# Fitting a nanobody to a charged face of LptB

A charged protein surface poses a chemical problem: its side chains are already well served by water, and a binder has to replace whatever hydration it strips away. The surface here belonged to LptB, the ATP-binding protein of the bacterial lipopolysaccharide export system. The site combined a helix rich in carboxylates with nearby arginines and polar loop residues.

The target sequence was: MCPATQAISSIDDEDISLLPLHARARRGIGYLPQEASIFRRLSVYDNLMAVLQIRDDLTSEQREDRAKELMEEFHIEHLRDSLGQALSGGERRRVEIARALAANPKFILLDEPFAGVDPISVIDIKRIIEHLRDSGLGVLITDHNVRETLAVCERAYIVSQGHLIAHGTPQQILEDEQVKRVYLGEDFRL

The starting nanobody was: QVQLVESGGGLVQAGGSLRLSCAASGFTISTAHMAWFRRAPGKEREFVAAIYRRSGSTYYADSVKGRFTISRDHAKNTVSLQMNSLRPEDTAVYYCAATRRQDDLLSDPEEYQYWGQGTRVTVSA

The predicted pose of the binder on its target:
């Protein structure tokens, strides 16, 4: 029986300390579950507006401008009028992430973003995560896929059987002897 | 090194027009939200106009809407502010600002990472 092993990563913890405490506070943590969460019977545009319309701090014009910006940022403008249920898995994921950003979070938690996705979708998800990091958003990832998680994170934590067994940069994790014994075994290669 | 350099300020009579320019170096303006802010003597810094990096959608303070136009020139890597129907209360130092952060409060100066040194605009009665 294989030990229960998970990779937990943090991409941008250091940036939190630089945010001014007195500025207009962002809402908090955006959450992207492993399971599809798109509103299946709403268009892409209406999925975004469902969140933006709750925002009391935005005018109608600002909500529209923000929706347009998000659709351009995630390359989903051409899907504006498509229903959530009609989207491919990759398209759906882009819309779900854009919708999470519509709440203007400080951090986004991606729960198992690599689980059950094909190799092409993994590449897209990596690029999206890198884009979020480069845009100054705090990103927290939990995923069992060590290879893909380490490829996008600045710092990772390996937990096995409820215990932290390693942490550090991707390089430090890959060189850790306990990680090699417990998690990387003779069958694991990066 | 990221740099923003404003130009085009000066003295103009009320009702006149002026065009400010902001030359960006060290980054491509398509990768950043761009904005203009102003500070009148004795007052806090005030939002004027912004343009989203991807969509190019524009947003204006109510006090300048209809009179000012923000625009970009990707070939010259510049952002401009066309100011028409100027009033004495438009007198201020005007600052160009940029941010690469994923934020939707483009009117909040705390969200901007890079600032120019400013160009003075004086509108005489």
């Amino acid at each position: 029986m294989c030990p229960a092993t998970q990779a937990i990563s943090s991409i941008d913890d250091e940036d939190i300390s630089l945010l001014p405490l007195h500025a207009r506070a962002r809402r908090g943590i955006g959450y992207l579950p492993q399971e599809a969460s798109i509103f299946r019977r709403l268009s892409v545009y209406d999925n975004l507006m469902a969140v933006l319309q709750i925002r009391d701090d935005l005018t109608s014009e600002q909500r529209e401008d923000r929706a347009k910006e998000l659709m351009e940022e995630f390359h989903i403008e051409h899907l504006r009028d498509s229903l959530g249920q009609a989207l491919s898995g990759g398209e759906r994921r882009r819309v779900e992430i854009a919708r999470a950003l519509a709440a203007n979070p400080k951090f986004i938690l991606l729960d198992e973003p690599f689980a059950g996705v094909d190799p092409i979708s993994v590449i897209d998800i990596k690029r999206i995560i890198e884009h979020l990091r480069d845009s100054g958003l705090g990103v927290l990832i939990t995923d069992h896929n060590v290879r893909e998680t380490l490829a996008v994170c600045e710092r990772a934590y390996i937990v096995s059987q409820g215990h932290l067994i390693a942490h550090g940069t991707p390089q430090q994790i890959l060189e850790d002897e306990q990680v090699k014994r417990v998690y990387l075994g003779e069958d694991f290669r990066l | 090194q990221v740099q923003l350099v404003e130009s085009g300020g000066g003295l103009v009579q009320a009702g006149g027009s002026l065009r400010l320019s902001c030359a960006a170096s060290g980054f491509t303006i398509s990768t950043a939200h761009m904005a203009w802010f102003r500070r009148a003597p004795g007052k806090e810094r005030e939002f004027v106009a912004a343009i989203y990096r991807r969509s190019g959608s524009t947003y204006y303070a109510d006090s300048v809407k209809g009179r000012f136009t923000i625009s970009r020139d990707h070939a010259k890597n510049t952002v401009s502010l066309q100011m028409n129907s100027l009033r004495p209360e438009d007198t201020a130092v005007y600052y160009c600002a940029a941010t690469r952060r994923q934020d939707d409060l483009l009117s909040d100066p705390e969200e901007y990472q890079y600032w120019g040194q400013g160009t003075r605009v004086t509108v005489s009665a």

Every structure here was modelled, and every gain, loss or tie in binding was computed rather than measured. Numbering runs sequentially along each chain, without an antibody scheme.

In the starting model, the binder's CDR2 lay along the target's acidic helix, from Q62 to E73, while CDR3 reached the target's R26, R55, R66, N104 and S135. Each step made one or more substitutions in the parent, meaning the best design up to that point.

## CDR2 and the acidic helix

Step 1 was S55K, and against the parent it computed as strongly negative for binding. The binder's S55 had rested against the target's K68 and hydrogen-bonded to E69, through both backbone and side chain. With lysine, the nanobody could not be placed reliably. A positive charge might seem a natural partner for this helix, but lysine was probably too long for the space, and it brought like charge toward K68.

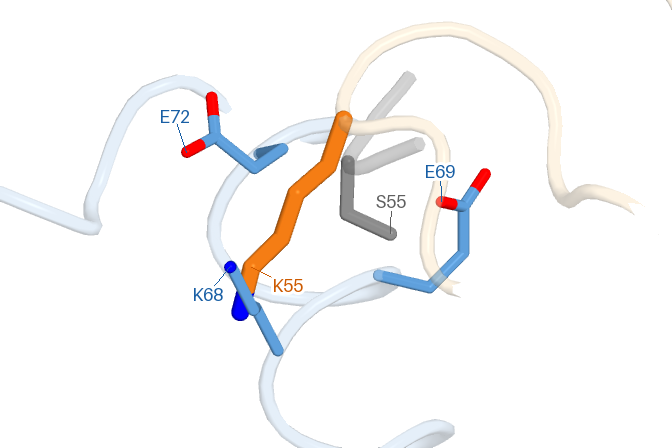
S55K is overlaid on the parent's pose, with the old side chain gray, the new one orange and the target's K68, E69 and E72 blue. These views use one predicted model apiece and draw its polar contacts as dashes; the text counts only contacts that most of the models share.

Step 2 combined R54K, S55R and R100T, and the predicted outcome for engagement of the target was a large loss. The binder's R54 had lain across the target's E69, E72 and E73, while R100 had only grazed the target's D134 and S135. No dependable complex emerged. The effects could not be separated, although a long cation at binder position 55 echoed the previous step.

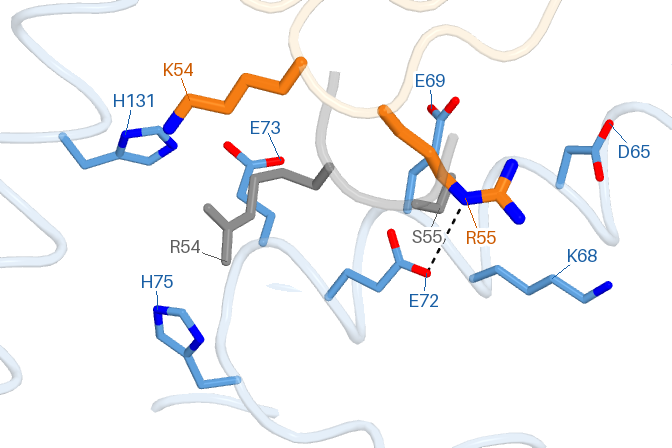
S55R and R54K are shown with target residues including K68, E69, E72 and E73.

What R54H, S57E and L105E did to modelled binding in step 3 was reduce it sharply. The binder's S57 had sat against the target's D65, and its L105 had brushed the target's D57 and N104. Both new glutamates thus went in near aspartates. Repulsion was a plausible cause, but the variant's placement was uncertain and the histidine may have contributed.

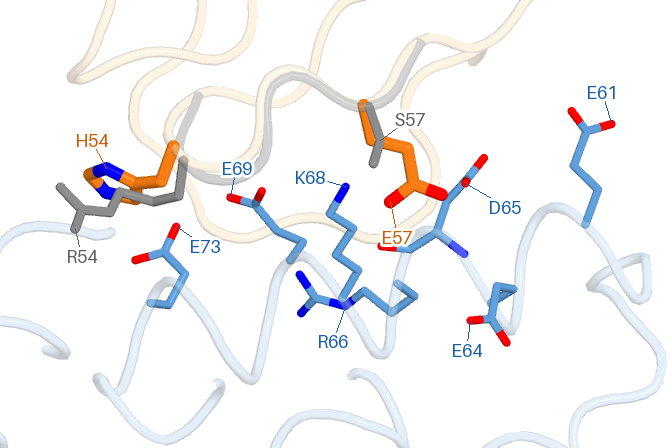
R54H and S57E are overlaid on the parent's pose near the target's D65, K68, E69 and E73.

Engineered into the parent in step 4, R53N was predicted to loosen binding greatly. The binder's R53 had formed a salt bridge with the target's E73 and a hydrogen bond to S135. Asparagine has neither the charge nor the reach of arginine, which probably explained why the variant found no convincing seat.

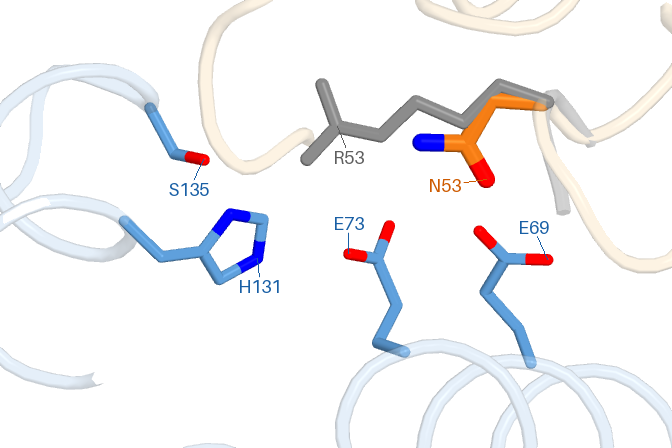
R53N is overlaid on the parent's pose beside the target's E69, E73, H131 and S135.

## CDR3 and CDR2 around the target's R66 and S135

In step 5, computed binding strength for R101H seemed about level with the parent. The arginine had made only glancing contact with the target's S135. Histidine settled against S135 and G136, while elsewhere the binder's S57 lost its contact with the target's D65. These small changes may have cancelled, and the substitution was not kept.

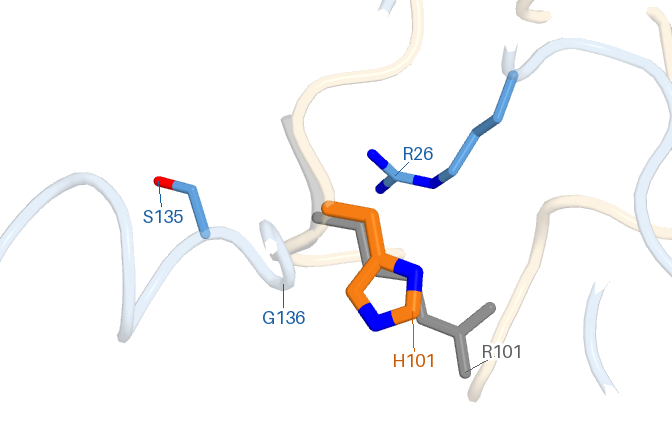
R101H is shown with the target's R26, S135 and G136.

Step 6, Y52N, computed as heavily negative for binding against the parent. The binder's tyrosine had lain against the target's D65 and E69, and without it the model gave no trustworthy arrangement. The likely lesson was that even charged residues offer a surface to cover, and asparagine covers much less than an aromatic ring.

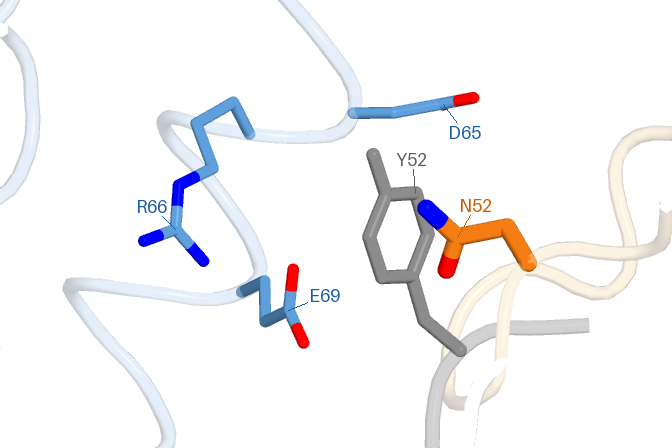
Y52N is shown with the target's D65, R66 and E69.

For S55Y, D103Y and D104I in step 7, the expected outcome for engagement was a severe loss. The binder's D103 had paired with the target's R26, and its D104 with the target's R55 and R66. The variant removed both charges and put a bulky ring in place of the small S55. Either could have accounted for the lack of a well-defined complex.

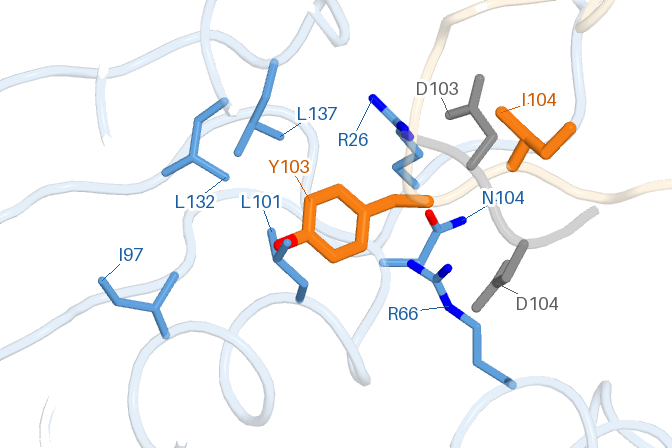
D103Y and D104I are overlaid on the parent's pose among target residues including R26, R66, L101 and N104.

What Q102T did to predicted binding in step 8 was reduce it, plainly though less drastically. The binder's Q102 had hydrogen-bonded to the target's R66, touched L101 and made a backbone-to-backbone hydrogen bond with S135. The variant's position was uncertain, but a short, branched threonine probably could not span the same distance.

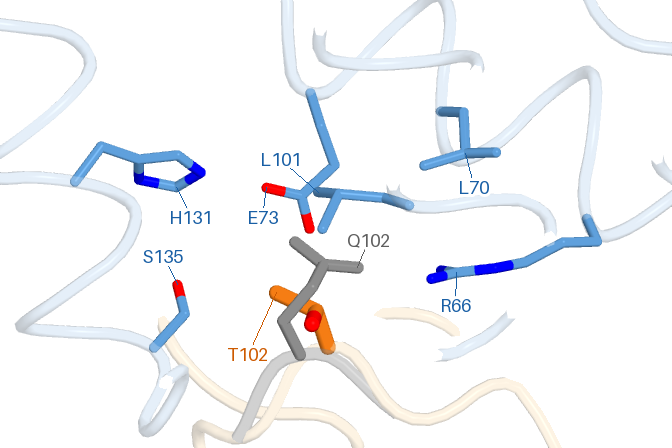
Q102T is shown with target residues including R66, E73, L101 and S135.

## The target's glutamates and arginines

Built into the parent in step 9, R54S tightened predicted binding. The arginine had lain against the target's E69, E72 and E73 without forming a salt bridge. Serine kept the backbone hydrogen bond to E69, added a side-chain one and still touched E72 and E73. The binder's S55 also gained contact with the target's E72.

A well-placed hydroxyl apparently offered more than an unpaired positive charge. Lysine and histidine, tried here only in combinations, had lacked that hydroxyl too. The R54S variant became the parent.

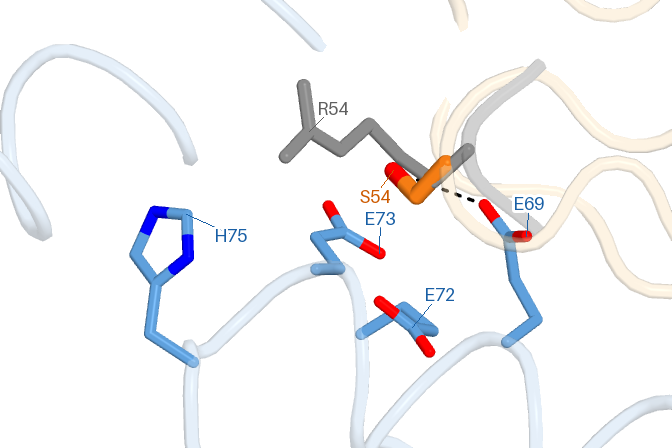
R54S is shown with the target's E69, E72, E73 and H75.

With S55K, Q102K and D104K in step 10, modelled binding strength seemed far lower than for the new parent. In that parent, the binder's Q102 hydrogen-bonded to the target's R66 and E73, and D104 paired with the target's R55 and R66. Lysines would have faced those arginines with like charge, and no reliable pose resulted. However, S55K had been damaging alone, so the share of the other two was unknown.

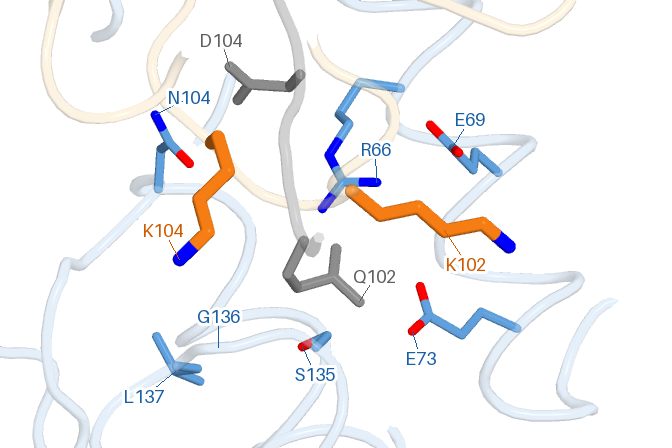
Q102K and D104K are shown with target residues including R66, E73, N104 and S135.

Step 11, D103Q, computed as positive for binding against the parent. The binder's D103 had paired with the target's R26 in the starting model, but in this parent it merely skimmed R66. Glutamine made similarly faint contact with the target's R66 and N104, so the contacts did not explain the gain. D103Q was carried forward with R54S.

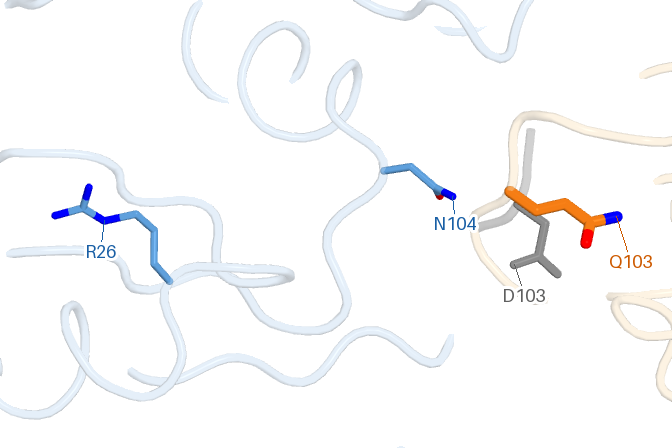
D103Q is shown with the target's R26 and N104.

## Polar contacts across the binding loops

Step 12 brought Y52E, S55T and R100V, and the predicted outcome for engagement was a large loss. Glutamate replaced the ring that had covered the target's D65 and E69, presumably setting acid against acid. Threonine added a methyl group where serine had fitted against the target's K68, E69 and E72, while valine replaced a marginal contact. The complex was poorly defined, and no single substitution could be blamed.

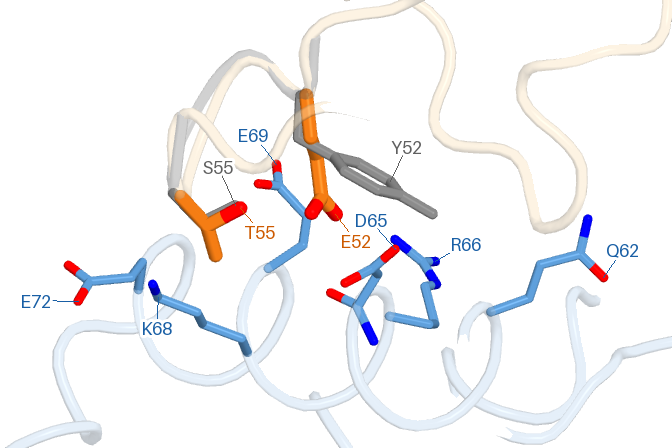
S55T and Y52E are overlaid on the parent's pose near the target's D65, K68, E69 and E72.

What Q102L did to computed binding in step 13 was reduce it steeply. Leucine lost the glutamine's hydrogen bonds to the target's R66, E73 and S135, and the nanobody shifted. The binder's Y52 slid from the target's D65 toward E72 and E73, and its S55 gained a hydrogen bond to E72, but its R53 let go of E73 and S135. Together with Q102T, this suggested that the position needed both reach and polarity.

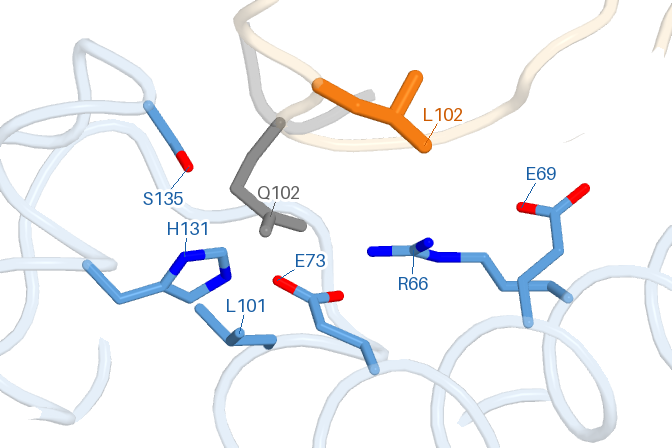
Q102L is shown with target residues including R66, E69, E73 and S135.

Introduced into the parent in step 14, D104A was predicted to loosen binding severely. The binder's aspartate had formed a salt bridge with the target's R55, leaned on R66 and hydrogen-bonded to N104. Alanine could supply neither polar interaction, and no credible pose remained. This time the carboxylate had been removed on its own, which pointed directly to its importance.

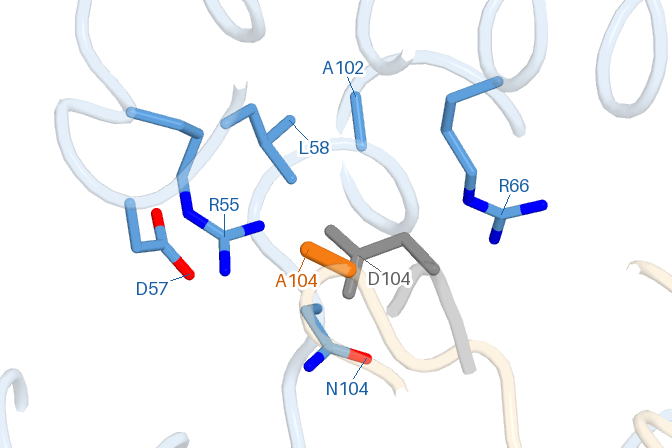
D104A is shown with target residues including R55, L58, R66 and N104.

With H33Y, S57T and Q103T in step 15, predicted binding strength seemed higher than for the parent. In CDR1, the binder's H33 had simply rested on the target's E69; tyrosine kept that contact and hydrogen-bonded to both R66 and E69. The binder's T57 sat against the target's D65, which serine had only grazed in the parent. Its T103 remained peripheral, and its Q102 lost some packing against the target's S135. The tyrosine's bonds offered an attractive explanation, but no variant isolated them. All three substitutions were kept.

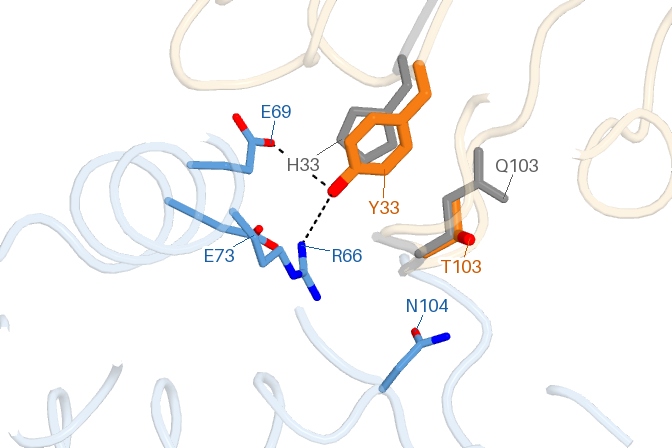
H33Y and Q103T are shown with the target's R66, E69, E73 and N104.

## The whole interface

The best design of the series came from step 15. It differed from the start by H33Y, R54S, S57T and D103T, had a confidently modelled interface and was predicted to bind far better.

Its sequence was: QVQLVESGGGLVQAGGSLRLSCAASGFTISTAYMAWFRRAPGKEREFVAAIYRSSGTTYYADSVKGRFTISRDHAKNTVSLQMNSLRPEDTAVYYCAATRRQTDLLSDPEEYQYWGQGTRVTVSA

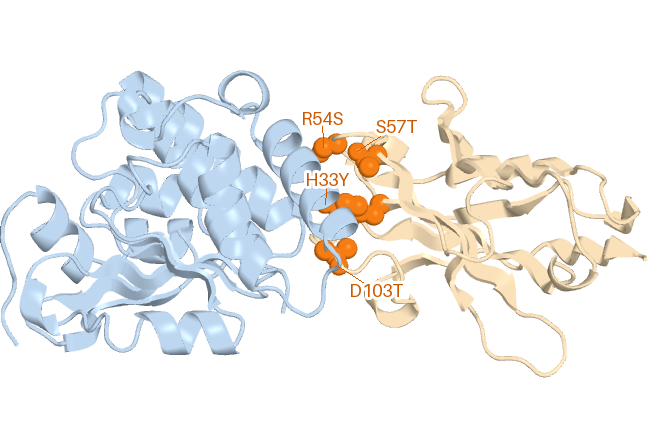
The whole complex is shown with the target pale blue, the binder pale orange and the side chains of H33Y, R54S, S57T and D103T as orange spheres.

So what did this target want? Along its acidic helix, the predictions favored a binder with an aromatic ring at 52, an arginine at 53 to reach the target's E73, and small serines at 54 and 55 to hydrogen-bond with the target's E69. In CDR3, they favored a long, neutral amide at 102, linking the target's R66, E73 and S135, and a carboxylate at 104, facing the target's R55 and R66. Binder position 103 did well with a neutral polar residue, while tyrosine at 33 and threonine at 57 were supported only as part of a group.

The predictions argued against lysine at binder position 55, against shrinking 52 or 53, against a short or hydrophobic residue at 102 and against removing the charge at 104. Less directly, they discouraged other bulky residues at 55 and new acids facing the helix. Overall, they favored charge where it met a specific partner, and closely fitted hydrogen-bonding groups elsewhere.